Side-chain swaps in a minibinder against a plant AAA+ ATPase

The target, from a flowering plant's AAA+ ATPase domain-containing protein: MAGTGKCLLVTGPPGVGKTTLIMRVFDMIRVFNPNLKIQGFYTREMRERGQRVGFQVVTLDGRTSLLASSTVSSQESMTWPNVGKYKVDIASFESIALPELQVKDDTHLFIIDELGKMEMFSPSFFPAVLKVLGSNIPLLASIPIPKFGRDLPGVARLKNQPGVTVITLSESNRDSMKEHIFDVFSGWLPKQ

The 63-residue starting binder: MKSKKEKEKLKKLREELKLNYKDMLEMIQEYGDFNDEQAKHYMARVKRYFSKKFRELDEAANQ

Structure prediction before any mutation:
Amino acid sequence: MAGTGKCLLVTGPPGVGKTTLIMRVFDMIRVFNPNLKIQGFYTREMRERGQRVGFQVVTLDGRTSLLASSTVSSQESMTWPNVGKYKVDIASFESIALPELQVKDDTHLFIIDELGKMEMFSPSFFPAVLKVLGSNIPLLASIPIPKFGRDLPGVARLKNQPGVTVITLSESNRDSMKEHIFDVFSGWLPKQ
Amino acid sequence: MKSKKEKEKLKKLREELKLNYKDMLEMIQEYGDFNDEQAKHYMARVKRYFSKKFRELDEAANQ
């Protein structure tokens, strides 16, 4: 089966710890493989006085950019898409996230947290994810749990690609799932 | 002159691009909290992106 992807998608309820799990696996991989070239990003809540006011994208090397905000009122933001109370800054997301999804000759692993509703408003994001999958470079990513049994567009197509496995994180399996994911990626990644 | 293998690759890329466009139309219709003005602007952005991508494929097919 030519072009078989190497992809694990982590799903689970909001707040179950998907980001924490992915970042713990990333840290374990780096400890055992400090010279690997790892690209990608994760998302982080923005809070003001204990209240969530948005989300930011954080690259694995620590650069940040806005994903979405409930407090932005610029003239530019009046045309941004909304998800709930949050205006999604597609251009800001693309500026930081898309370079991290470029397939380079020396790239060993991609990490994407999350293939979520806000990110999927970028028309260039999902095509970039498909290129990563077609490269056979290992991909660890999170996806939201389906709403009413329905995945986001694109996510449904991704689940049906060869080499894609979906795992469901719960409170009861978090520790065993971390070890399982690490073992799977250790088998895909170059040794030493 | 394009080989049969190269023509088939371009055809597959074009079909994938059509599916990606359809997915973005569904994002607008089902998943955003748009007012009419926001929907108009987002649709225009999506159409510009995909028009550019279809042109790039057509240019590649003609080289």

The binder's first helix lies along the target's Lys117, Phe121, Pro153 and Arg157. A loop then passes the target's Asn82, and the second helix runs over Thr79, Ile90 and Pro123. All structures here are computed, as is every verdict on binding; nothing is measured. Swapped residues are always the binder's, and each variant is made from, and compared with, the best design so far.

The first variant has phenylalanine in place of Asn20 and threonine in place of Asp23, both in the first helix. The predicted effect is negative. Asn20 hydrogen-bonds to the target's Arg157 and Asp23 forms a salt bridge with it, and both links go. The new ring reaches the target's Phe126, Pro127 and Leu130, but apparently cannot compensate.

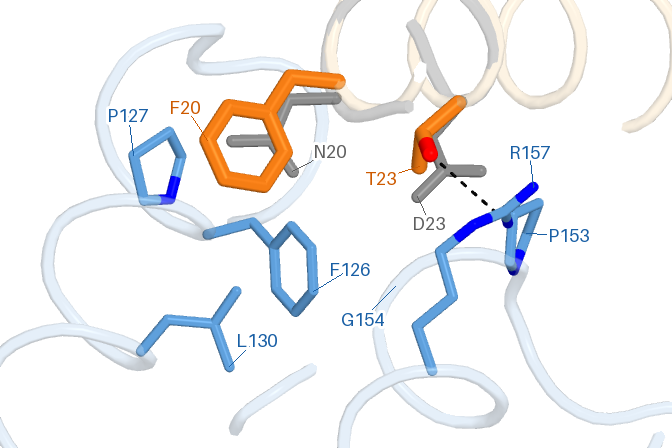
Phenylalanine for Asn20 and threonine for Asp23 near the target's Phe126 and Arg157, with old side chains gray, new ones orange and target residues blue. In every panel, a dashed line is a polar contact in that particular model; the discussion ignores those that don't recur across predictions.

Glutamate in place of Tyr31, ending the first helix, with isoleucine in place of the loop's Gly32, is predicted to be very damaging. Glu31 gains a salt bridge to the target's Lys117 but gives up tyrosine's contact with Leu152 and Pro153. Ile32 finds no steady partner, and neighboring Asp33 loses the target's Asn82 and Gly84, perhaps because a branched residue distorts the turn.

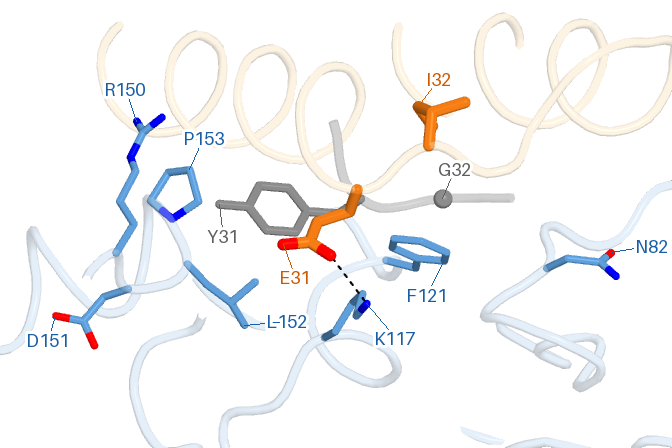
Glutamate for Tyr31 and isoleucine for Gly32, with the target's Asn82, Lys117, Leu152 and Pro153.

Leucine in place of both Asn20 and Met24, in the first helix, is predicted to be tolerated, with no clear change. Leu20 trades the bond to the target's Arg157 for nonpolar contact with Phe126 and Pro127. Leu24 keeps the target's Pro123 but loses Phe121 and Ser122. Gains and losses may cancel, and the starting design stays.

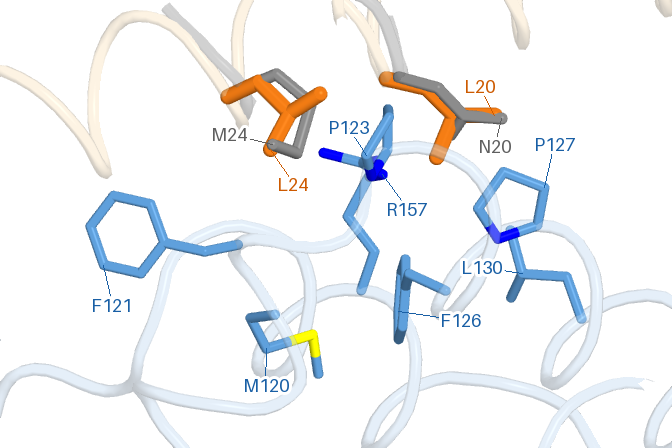
Leucines for Asn20 and Met24, with the target's Phe121, Pro123, Phe126 and Arg157.

With glutamine in place of the loop's Phe34 and leucine in place of the second helix's Tyr42, the binder is far less likely to bind, by the model. Both original rings rest against the target's Pro81 and Phe121. Removing them together may leave that nonpolar patch poorly covered, though the variant cannot be placed reliably enough to tell.

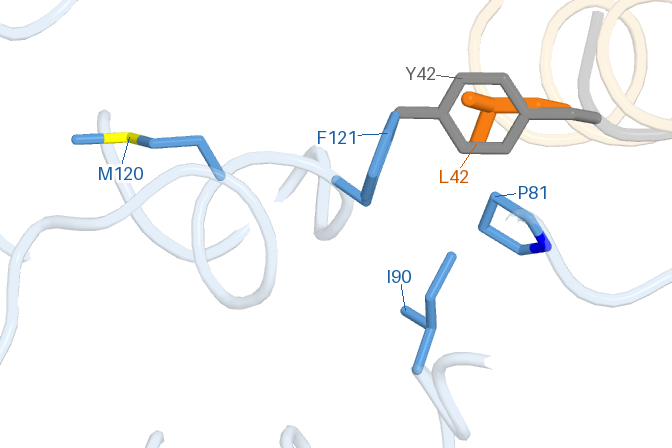
Leucine for Tyr42, with the target's Pro81, Ile90 and Phe121.

Phenylalanine in place of Tyr31 and glutamine in place of Asp33, where helix meets loop, give a binder predicted to bind more weakly. Phe31 still touches the target's Leu152 and Pro153, and Gln33 still bonds to Asn82 and Gly84. Such similar contacts don't explain the drop.

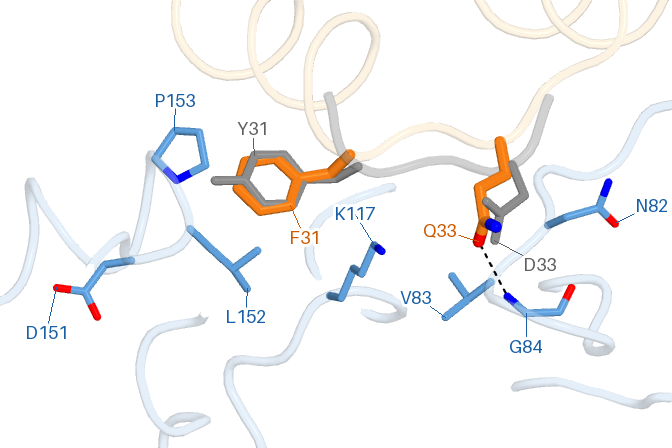
Phenylalanine for Tyr31 and glutamine for Asp33, with the target's Asn82, Gly84, Lys117 and Pro153.

Methionine in place of both Gly32 and Tyr42 is predicted to be very harmful. Met32 settles against the target's Pro81 and Phe121 while the binder's Phe34 loses both, suggesting competition for one spot. Met42 keeps the target's Ile90 and Phe121, but loses Pro81 and tyrosine's hydrogen bond to the Phe121 backbone.

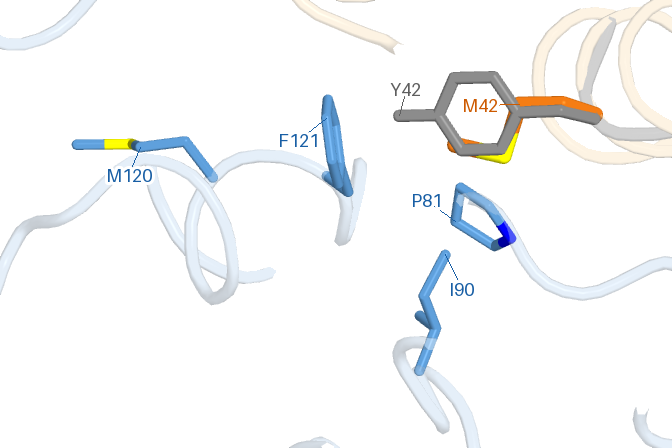
Methionine for Tyr42, with the target's Pro81, Ile90 and Phe121.

For aspartate in place of Phe34 and leucine in place of Tyr49, the predicted effect is strongly negative. Tyr49, late in the second helix, lies against the target's Pro123 and Ser124. No dependable complex emerges, but a charge would plausibly sit badly where Phe34 covers the target's Pro81 and Phe121.

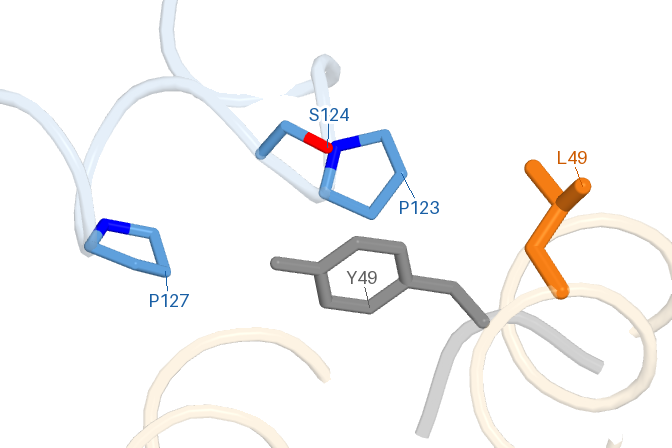
Leucine for Tyr49, with the target's Pro123, Ser124 and Pro127.

Tyrosine in place of Met24 and glutamine in place of Met27, mid-way along the first helix, are predicted to be very damaging. These flexible, nonpolar methionines share the target's Phe121, with Met27 also reaching Lys117, Met120 and Pro153. A rigid ring and a polar amide may fit poorly there, although the variant's position is uncertain.

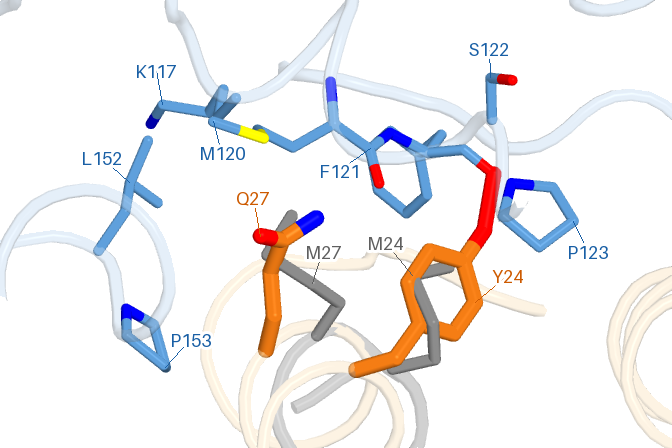
Tyrosine for Met24 and glutamine for Met27, with the target's Met120, Phe121 and Pro123.

Lysine in place of both Leu19 and Asp23 makes the design much less likely to bind, by the model. Both original residues touch the target's Arg157, so repulsion between positive charges is a reasonable guess, with no trustworthy structure to check it against.

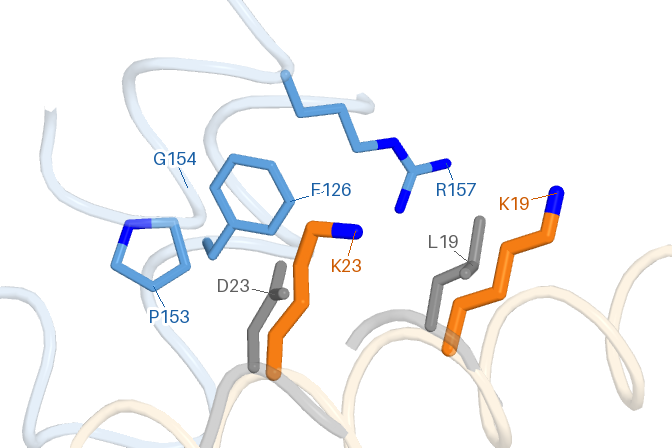
Lysines for Leu19 and Asp23, with the target's Pro153 and Arg157.

Alanine in place of Gly32 and valine in place of the second helix's Arg45 are predicted to be harmful. Short Val45 loses arginine's contact with the target's Ile90 and its salt bridge to Glu94. Ala32 touches the target's Phe121 while Phe34 loses it, so crowding may contribute too.

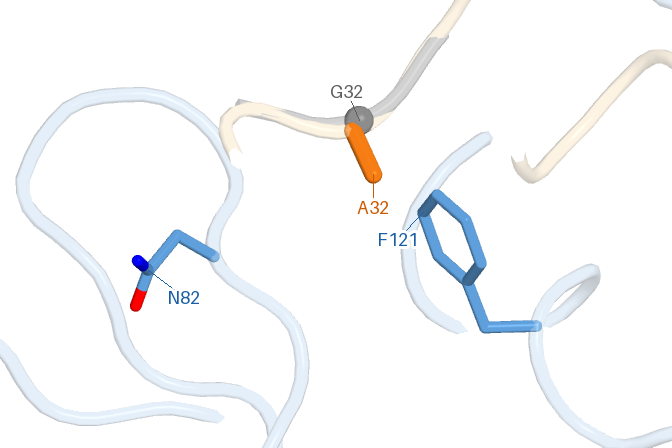
Alanine for Gly32, with the target's Asn82 and Phe121.

With methionine in place of Asn20 and glycine in place of Asp33, the design is predicted to bind far more weakly. Met20 exchanges the target's Arg157 for Pro127. Gly33 keeps a backbone bond to the target's Asn82 but loses Gly84. Since leucine at 20 was tolerated in another pairing, a loosened loop is the likelier suspect.

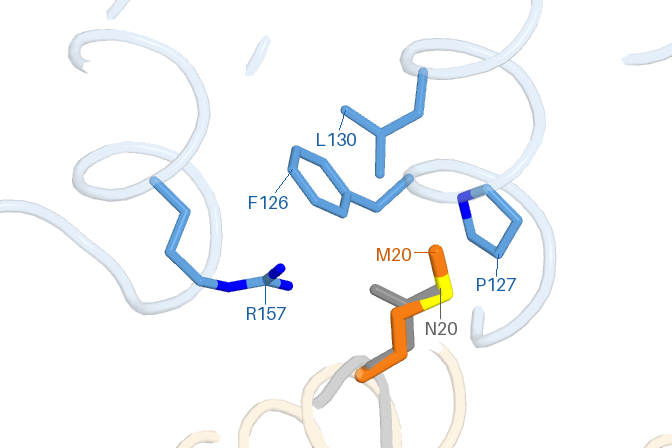
Methionine for Asn20, with the target's Pro127 and Arg157.

Leucine in place of Asp33 and methionine in place of Tyr49 have a strongly negative predicted effect. Leucine cannot offer aspartate's side-chain hydrogen bond to the target's Gly84 backbone, and methionine has no flat ring for Pro123. Either could matter, as the model finds no convincing placement.

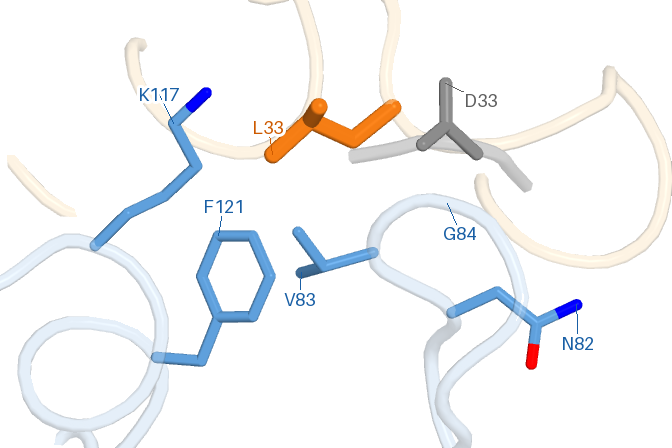
Leucine for Asp33, with the target's Asn82 and Gly84.

Glutamate in place of the first helix's Leu13 and glutamine in place of Tyr42 are predicted to be helpful. Position 13 has no steady target contact either way. Gln42 keeps the target's Pro81, leaves Ile90 and Phe121, and hydrogen-bonds to the Thr79 backbone. The binder's Arg45 takes over the bond to the Phe121 backbone, releasing Glu94. Neither swap can be credited alone, and both carry forward as the best design so far.

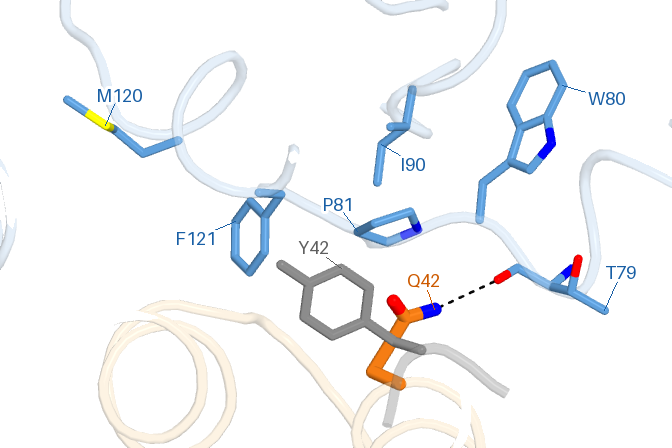
Glutamine for Tyr42, with the target's Thr79, Pro81, Ile90 and Phe121.

On that background, glutamine in place of Glu16 and phenylalanine in place of Met27, both in the first helix, are predicted to be damaging. Gln16 only grazes the target's Leu130, which glutamate rested against. Phe27 has the same partners as methionine, but its bulk may shift the helix, since Met24 loses the target's Ser122 and Asp33 loses its backbone bond to Asn82.

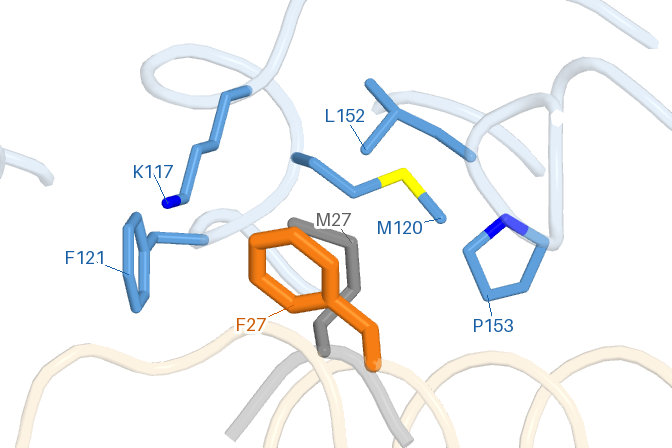
Phenylalanine for Met27, with the target's Lys117, Met120, Phe121 and Pro153.

Isoleucine in place of Leu19 and arginine in place of Tyr49 are predicted to be very harmful. Ile19 hardly reaches the target's Arg157, and Asn20 loses its bond to that arginine. Arg49 keeps the target's Pro123 but not Ser124. Both ends of the interface seem to loosen.

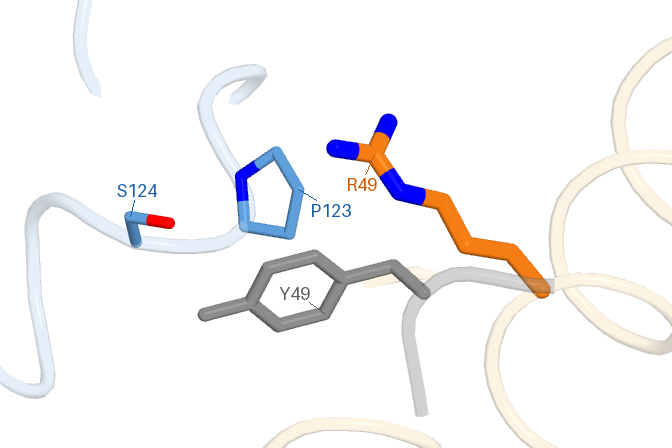
Arginine for Tyr49, with the target's Pro123 and Ser124.

With glutamine in place of Asp23 and isoleucine in place of Gln42, the binder is predicted to bind more tightly. Gln23 replaces the salt bridge to the target's Arg157 with a hydrogen bond, keeps Pro153 and extends to Phe126. Ile42 leaves the target's Thr79 and Pro81 for Ile90 and Phe121, while Gln38 picks up Thr79 and Trp80. Better nonpolar fit may outweigh the bonds Asp33 loses. Both swaps join the best design so far.

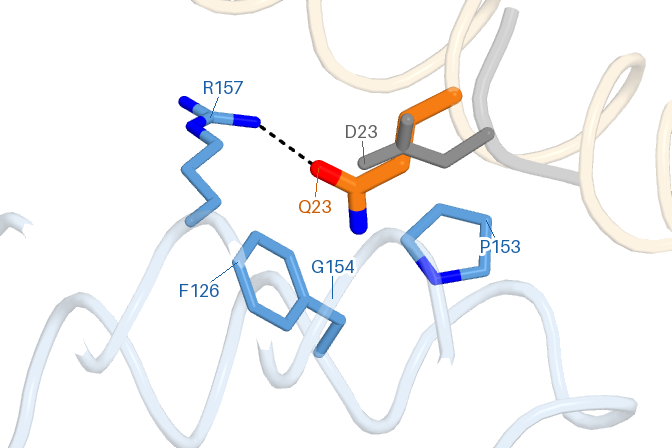
Glutamine for Asp23, with the target's Phe126, Pro153 and Arg157.

For aspartate in place of the first helix's Glu30 and phenylalanine in place of Arg45, the predicted effect is strongly negative. Asp30 preserves a salt bridge to the target's Arg150. Phe45 touches the target's Ile90 and Pro123 but loses Ala91 and the Glu94 salt bridge, which Arg45 had regained. That may cost something, though an earlier improvement came without this bridge.

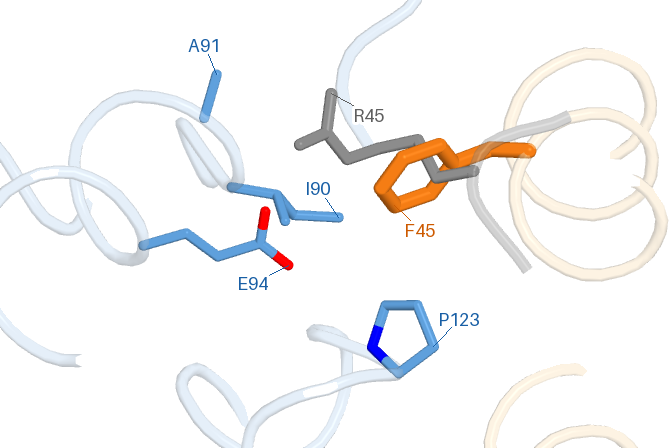
Phenylalanine for Arg45, with the target's Ile90, Ala91, Glu94 and Pro123.

The best design overall has glutamate in place of Leu13, glutamine in place of Asp23 and isoleucine in place of Tyr42. It is far more likely to bind than the start, by the model, and its interface is confidently predicted: MKSKKEKEKLKKEREELKLNYKQMLEMIQEYGDFNDEQAKHIMARVKRYFSKKFRELDEAANQ

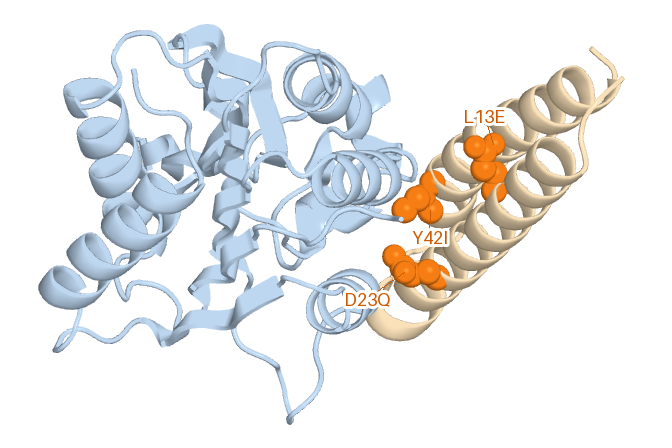
The final complex, with the target pale blue, the binder pale orange and the changed side chains as orange spheres.

So what does this target want? Because swaps came in pairs, single-position lessons are inferences. The predictions favor nonpolar cover around the target's Phe121, supplied by the binder's Met24, Met27, Phe34 and Ile42, although leucine at 24 and glutamine at 42 also work in the pairings tried. They favor tyrosines at 31 and 49 against the target's Pro153 and Pro123, and Leu19 with hydrogen-bonding Asn20 and Gln23 around Arg157. At the edges, the binder's Glu30 pairs with Arg150, Arg45 pairs with Glu94, and Gln38 bonds to Trp80 and Asn82.

The predictions also favor keeping the binder's Gly32 and Asp33, since every variant altering that turn does worse. They argue against positive charges facing the target's Arg157, polar residues at 34, nonpolar ones at 45, and replacing Met27 or Tyr49.